Nanobody replacements against the HicA family toxin from Macrococcus

The target is a type II toxin-antitoxin system HicA family toxin from Macrococcus; the sequence may be one domain of it: MRKNFRQIRRILLKNGFIEMPKRGKGGHIMFFNPVTKRKLTLPSHSKDVGVGLEKEIWKQAGLDDQNL
The starting binder is a nanobody (VHH), numbered here straight along the chain: QVQLQESGGGLVQAGGSLRLSCAASGSTGSLYFMGWYRQAPGKQRELVAHSNRGGKPVYADSVKGRFTISRDNAKNTVYLQMNSLKPEDTAVYYCNAITRVGDPWFDRYWGQGTQVTVSS

Folding the sequences together gives this model.
């Protein structure tokens, strides 16, 4: 089960994260949930995200107990 | 420091419309994101919509097609046009703002909320 950056971004946005503005250096985007205060940073152009990295993303986002 | 003031809430019949406003004041020069969240009794605060300066707005699935966020950067004000209101939209609506203090530093701000009640 592999997701691309766009699919992961969509899930984060639906779960209350906002995408912070890009600054100079490309390739990474920071997401922040102003309700939970959780933060995470993703490569913005990854075609596929490995299963291990995806699990870490959900853990950092507080979504690791969800069926995603 | 940023202060947020919501307005425009109230009682409305199902199918009706309301327009919320949130004006930001204070140190608004570093203001990047503004958005709307809501909290119904007994539920967690949830995203409704947010706007950034250069991107497309983001909406919760439950309001997409009915609500429209817009932003007037000259007035540091964000609006939420709410059409086709349903009783399920009943909640306190909160304005949120994010400022960038420096990389990677930011602060978040919340308004005190405005009540929206949709009667059936």
């Amino acid at each position: 089960m592999r997701k691309n950056f766009r699919q992961i971004r969509r899930i984060l946005l639906k779960n209350g994260f906002i995408e912070m503005p890009k600054r100079g250096k490309g390739g990474h985007i920071m997401f922040f949930n102003p309700v939970t205060k959780r933060k995470l940073t993703l490569p913005s152009h990854s075609k596929d995200v490995g299963v291990g990295l995806e699990k870490e993303i959900w853990k950092q986002a507080g979504l690791d107990d969800q069926n995603l | 420091q940023v202060q947020l003031q919501e307005s425009g809430g109230g009682l409305v019949q199902a199918g009706g419309s309301l327009r919320l406003s949130c004006a930001a004041s204070g140190s608004t020069g570093s203001l990047y994101f503004m958005g709307w969240y809501r909290q119904a009794p007994g539920k967690q605060r949830e995203l409704v919509a947010h706007s950034n300066r250069g991107g497309k707005p983001v909406y919760a699935d439950s309001v997409k097609g009915r609500f429209t966020i817009s932003r007037d950067n000259a007035k540091n004000t964000v609006y939420l046009q709410m059409n086709s209101l349903k009783p399920e939209d009943t909640a306190v609506y909160y304005c949120n703002a994010i400022t960038r203090v420096g990389d990677p530093w930011f602060d978040r701000y919340w308004g005190q909320g405005t009540q929206v009640t949709v009667s059936s």
The structures and the effects described here were all computed, the effects from scores of the modelled interface, and none of them was measured in an experiment.

The first round makes two replacements in the starting design, Tyr32 to Phe in CDR1 and Ile98 to Asn in CDR3. The model does not place the starting binder reliably on the toxin, so the contacts of the old residues cannot be stated. The double variant is expected to be a weaker binder, and the starting design stays the parent. The new pose is just as uncertain. Asn is more polar than Ile and may suit a greasy contact less well, but the two changes are not separated here.

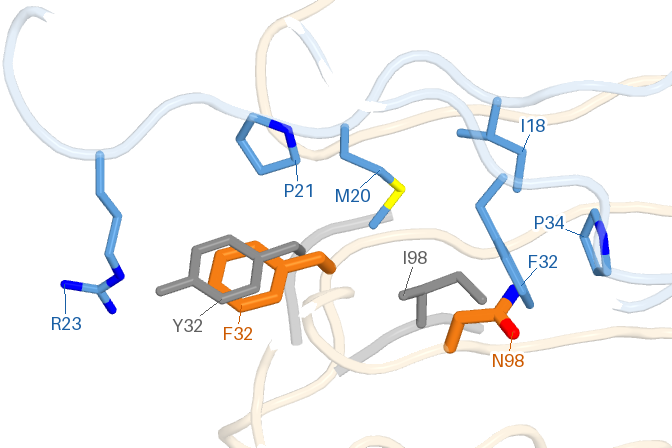
Tyr32 to Phe and Ile98 to Asn, with the old side chains in gray, the new ones in orange and target residues including Met20, Pro21, Phe32 and Pro34 in blue. In every panel, a dashed line is a polar contact in that particular model; the description keeps to bonds found in a majority of the models.

Round two changes a single CDR2 residue, His50 to Val, again with no dependable contacts to describe for the old side chain. Computed binding goes down, and the parent is kept. Val is smaller than His and lacks its polar ring, but without a trustworthy pose the contacts cannot explain the loss.

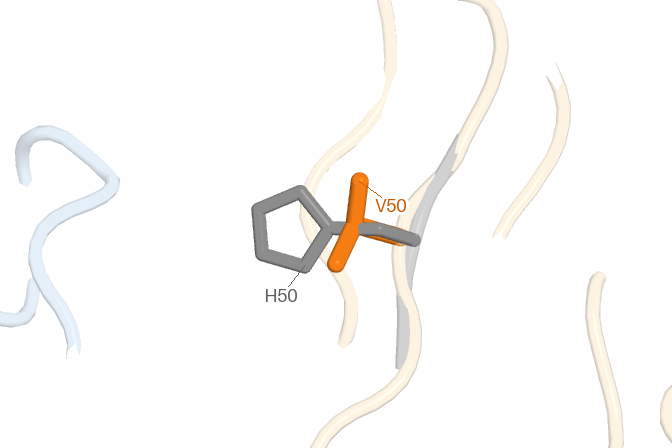
His50 to Val, with the old binder laid onto the new pose and no target residue close enough to be drawn.

The next round returns to CDR1 with Tyr32 to Asp, which swaps a large aromatic side chain for a small, negatively charged one. What Tyr32 touches is still unclear. Predicted affinity stays about level, so the parent does not change. The pose remains unreliable, and nothing in it explains why so large a chemical change matters so little.

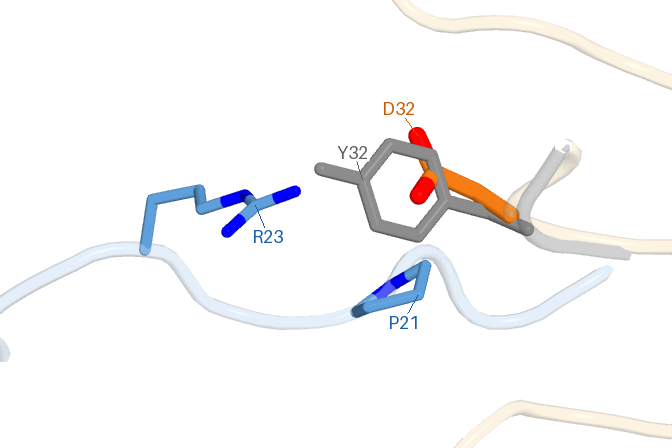
Tyr32 to Asp, drawn with Pro21 and Arg23 of the target.

In round four, Tyr32 to Met in CDR1 is paired with Asp103 to Tyr in CDR3. Neither old residue has a contact that can be trusted. Together the replacements are predicted to diminish binding, and the pair is dropped. The new pose is no clearer, and this round alone cannot say which of the two is at fault.

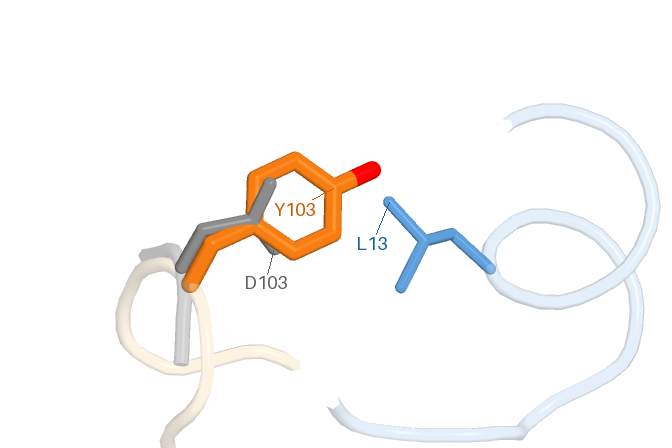
Asp103 to Tyr, with the old binder laid onto the new pose and Leu13 of the target drawn.

Round five also makes a pair, His50 to Trp in CDR2 and Ile98 to Met in CDR3, both starting from residues whose contacts are unsettled. This variant is expected to have reduced affinity, and the parent stands. Trp is much bulkier than His, while Met is longer and more flexible than Ile. Either change could disturb the fit, but the uncertain pose does not show which one does.

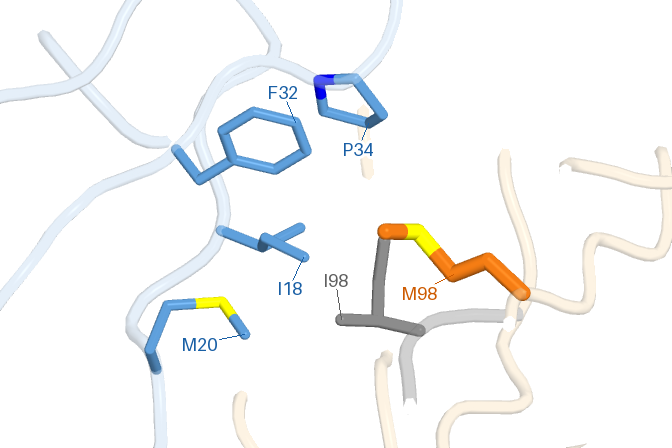
Ile98 to Met, drawn with Ile18, Met20, Phe32 and Pro34 of the target.

Round six makes Tyr32 to Met on its own. The parent still offers no firm contacts for Tyr32. This time the replacement is expected to enhance affinity, and the Met32 design becomes the parent. A clearer pose appears with it, in which the binder's Met32 lies against Met20 and Pro21 of the toxin. A flexible, nonpolar side chain probably suits that greasy patch. Since Met32 does well alone, the poor result of round four points to Tyr103, at least when the two are combined.

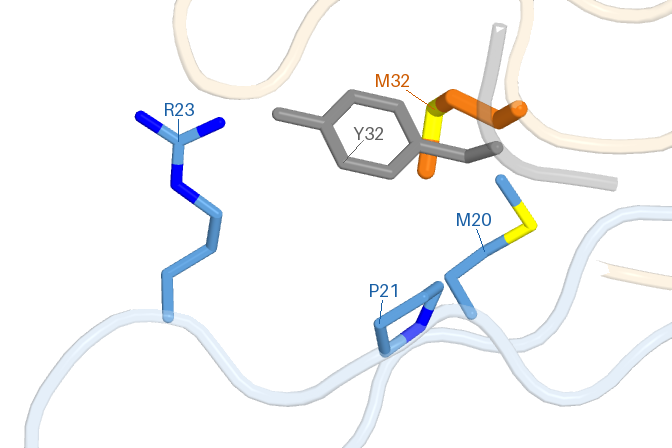
Tyr32 to Met, drawn with Met20, Pro21 and Arg23 of the target.

Two CDR3 residues change in round seven: Trp105 to Asp and Arg108 to Val. In the parent, Trp105 only grazes the toxin's Lys39. Arg108 does more: its side chain hydrogen-bonds to the backbone of Pro34 and Val35 and rests on Pro34 and Lys37, although its positive charge sits close to that of Lys37. Predicted affinity rises, and both replacements are carried forward. Val108 now packs against Phe32 and Pro34, and the binder's Phe106 gains contact with Phe32, while Asp105 has no lasting contact of its own. Removing a positive charge from beside Lys37 and adding a nonpolar side chain probably helps, though the share due to Asp105 is unknown.

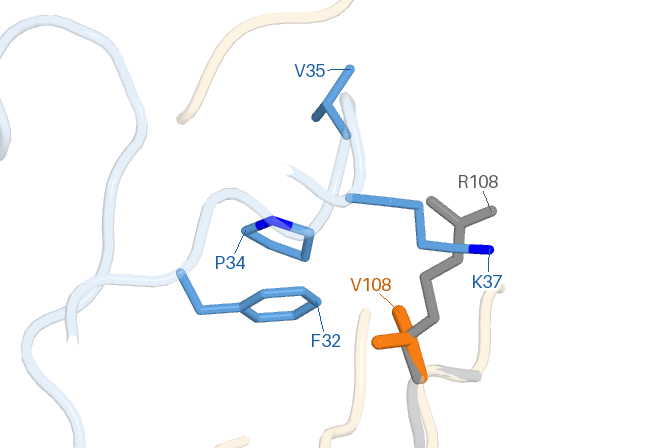
Arg108 to Val, drawn with Phe32, Pro34, Val35 and Lys37 of the target.

Round eight stays in CDR3 with Pro104 to Leu and Phe106 to His. Pro104 has only a glancing contact with Met30 of the toxin, while Phe106 lies across Met20, Met30 and Phe32. Computed binding hardly moves, and the parent is retained. Leu104 lightly touches Met30 and Lys39, and His106 keeps Met20 and Met30 but lets go of Phe32. A small gain at one position may offset a small loss at the other.

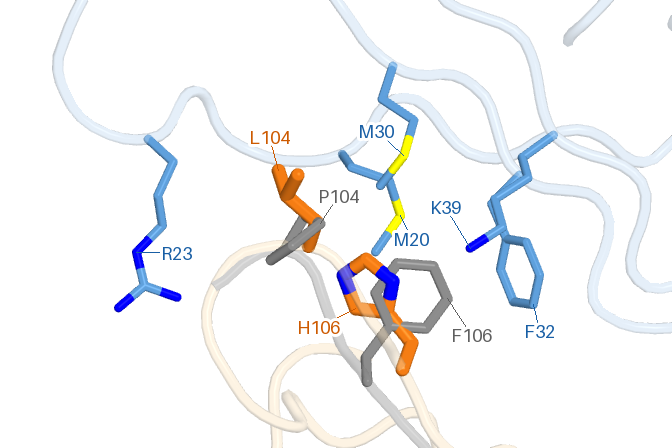
Phe106 to His and Pro104 to Leu, drawn with Met20, Arg23, Met30, Phe32 and Lys39 of the target.

In round nine, Phe33 to Leu in CDR1 comes with Pro104 to Asp in CDR3. Phe33 packs on Ile18, Met20 and Pro21, and Pro104 still just grazes Met30. The pair is predicted to boost binding and becomes part of the parent. Leu33 keeps Met20 and Pro21 but gives up Ile18, which the binder's Leu47 now covers. Asp104 settles against Met30, and its backbone hydrogen-bonds to Lys39. The firmer hold at position 104 is the likelier source of the gain, but the two replacements are not tested apart.

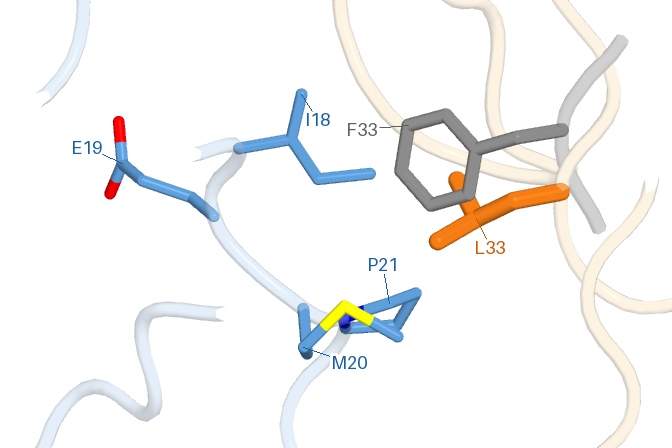
Phe33 to Leu, drawn with Ile18, Glu19, Met20 and Pro21 of the target.

Round ten works within CDR1, with Leu31 to Ile and Leu33 to Phe, the second restoring the starting residue. Leu31 has no lasting contact with the toxin, and Leu33 sits on Met20 and Pro21. The variant is expected to bind about as well as the parent, which is left as it is. Phe33 recovers Ile18, and Phe106 adds Lys39, but Leu47 loses Ile18 and Trp110 loses Pro34. The contacts seem to be traded rather than gained.

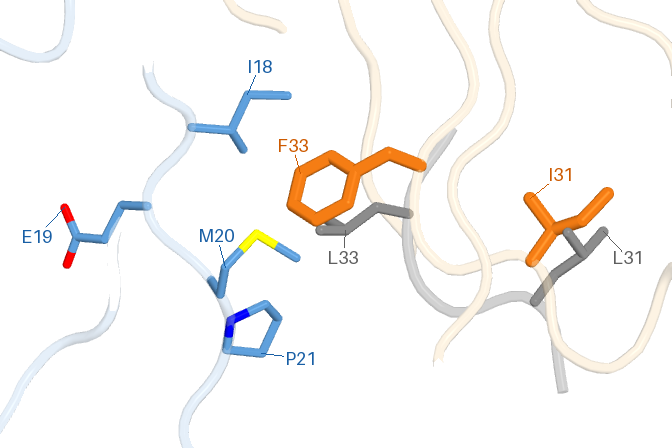
Leu33 to Phe and Leu31 to Ile, drawn with Ile18, Glu19, Met20 and Pro21 of the target.

Asn52 to Met, in CDR2, is the only replacement in round eleven. Asn52 packs on the toxin's Pro21. Predicted affinity is essentially unchanged, and the parent stays. Met52 holds the same proline, while Leu33 moves from Met20 and Pro21 to Ile18, and Leu47 comes off Ile18. The longer nonpolar side chain brings no new target residue into contact, which may be why it adds nothing.

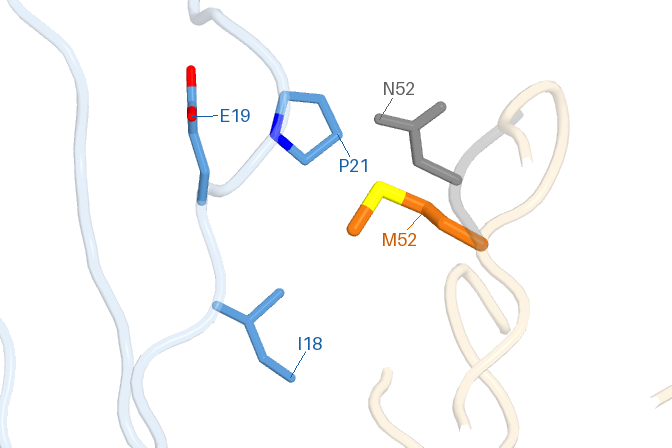
Asn52 to Met, drawn with Ile18, Glu19 and Pro21 of the target.

Round twelve tests Val108 to Asp in CDR3. In the parent, Val108 packs on Phe32, Pro34 and Lys37. The Asp variant is expected to be a much weaker binder, and it is not kept. Asp108 makes no steady contact with the toxin, and the whole pose shifts: Tyr37 and Leu47 pick up new contacts around Pro34 and Lys37, while Leu33 loses Pro21, and Tyr37 and Arg45 both lose Val35. A charged side chain is probably a poor substitute for a nonpolar one against Phe32 and Pro34, even with Lys37 nearby.

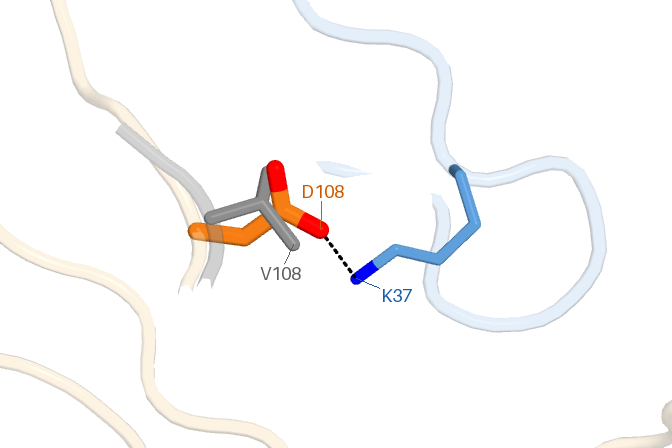
Val108 to Asp, with the old binder laid onto the new pose and Lys37 of the target drawn.

Round thirteen puts Tyr at two CDR3 positions, Asp104 to Tyr and Phe106 to Tyr. Asp104 packs on Met30 with its backbone hydrogen-bonded to Lys39, and Phe106 covers Met20, Met30 and Phe32. The outcome is a near tie in computed binding, so the parent continues. Both Tyr side chains keep the contacts of the residues they replace, which fits the flat result. It also suggests that a negative charge at 104 is not essential.

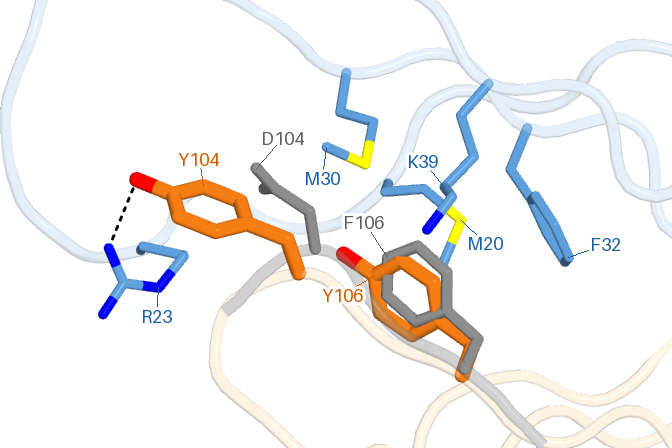
Phe106 to Tyr and Asp104 to Tyr, drawn with Met20, Arg23, Met30, Phe32 and Lys39 of the target.

Asn96, at the start of CDR3, becomes Trp in round fourteen. Asn96 makes only slight contact with the toxin's Pro34. Predicted affinity falls, and the parent is unchanged. Trp96 reaches Ile18, but the neighboring Ile98 leaves Pro34 for Met20. The large ring system probably crowds a spot that suits a small side chain.

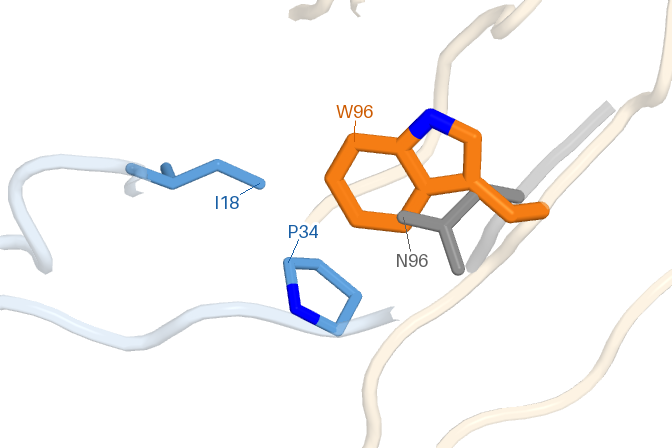
Asn96 to Trp, drawn with Ile18 and Pro34 of the target.

Round fifteen tries a milder replacement at the same place, Asn96 to Gln, which keeps the amide and lengthens the side chain. The old residue again only brushes Pro34. This variant, too, is expected to be a weaker binder, and Asn96 stays. Gln96 touches Pro34 no more firmly, while Tyr37 loses Pro34, Arg45 loses Val35 and Leu47 loses Ile18. Even modest extra length seems to disturb the packing nearby.

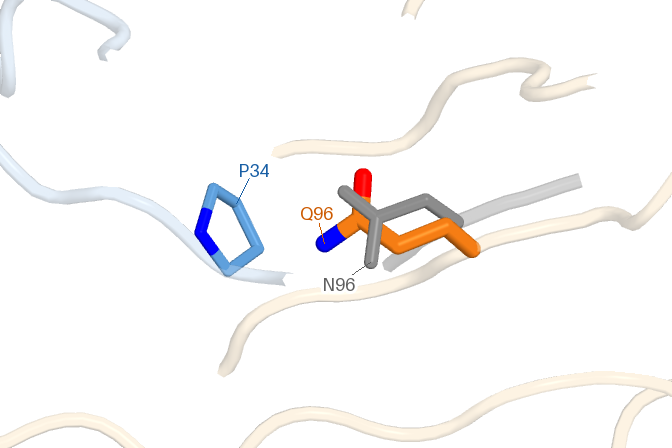
Asn96 to Gln, drawn with Pro34 of the target.

Round sixteen turns to the end of CDR2 with Val58 to Thr. Val58 has a marginal contact with Leu13, on a helix of the toxin. Computed binding goes up, and Thr58 joins the parent. Thr58 packs properly on Leu13, Leu47 joins it there, and Tyr37 gains Gly16. Thr is close to Val in size but more polar, so the benefit more likely comes from this closer packing than from greasiness.

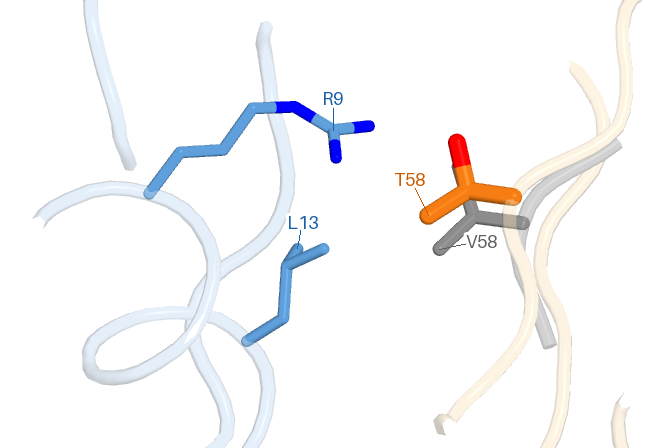
Val58 to Thr, drawn with Arg9 and Leu13 of the target.

No later round follows, so this is the best design overall. It carries Met32, Leu33, Thr58, Asp104, Asp105 and Val108, and is predicted to bind far better than the starting design, through an interface modelled with moderate confidence: QVQLQESGGGLVQAGGSLRLSCAASGSTGSLMLMGWYRQAPGKQRELVAHSNRGGKPTYADSVKGRFTISRDNAKNTVYLQMNSLKPEDTAVYYCNAITRVGDDDFDVYWGQGTQVTVSS

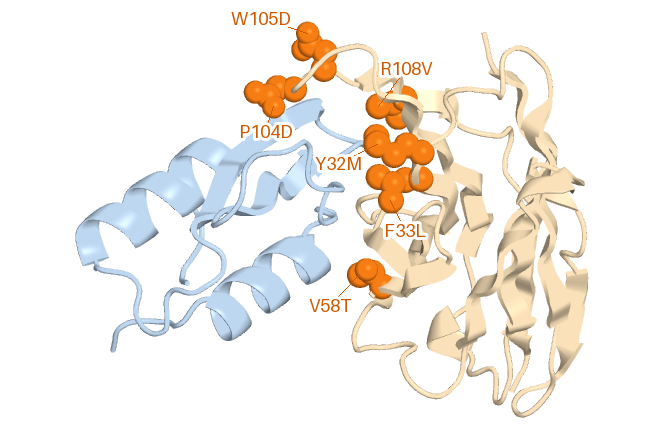
The whole final complex, with the target in pale blue, the binder in pale orange and the side chains that differ from the start as orange spheres.

What the predictions favor for this toxin is a mostly nonpolar surface with acids near its lysines. Position 108 matters most clearly: it wants a compact nonpolar side chain against Phe32 and Pro34, and Asp there is costly. Arg looks unsuitable beside Lys37, though it was replaced together with Trp105. Position 32 favors Met over Tyr, against Met20 and Pro21. Position 33 appears to accept Leu or Phe, and 106 an aromatic ring over Met20, Met30 and Phe32. At 104, Asp and Tyr look equivalent, holding Met30 and, through the backbone, Lys39. Asp105 forms a salt bridge with Lys39 in the final model, but its own effect was never isolated. Thr58 suits Leu13. Asn96 is best left small, and His50 should not become Val. Ile98, which packs on Phe32 and Pro34, is probably best kept, since both variants that changed it did worse, each alongside another replacement. Position 52 is tolerant, at least of Met. The framework residues Tyr37, Arg45, Leu47 and Trp110 also line the interface but were never varied. Arg100 lies close to the toxin's Arg23, an untested clash of like charges. Extra positive charge near Arg23, Lys37 or Lys39 is best avoided.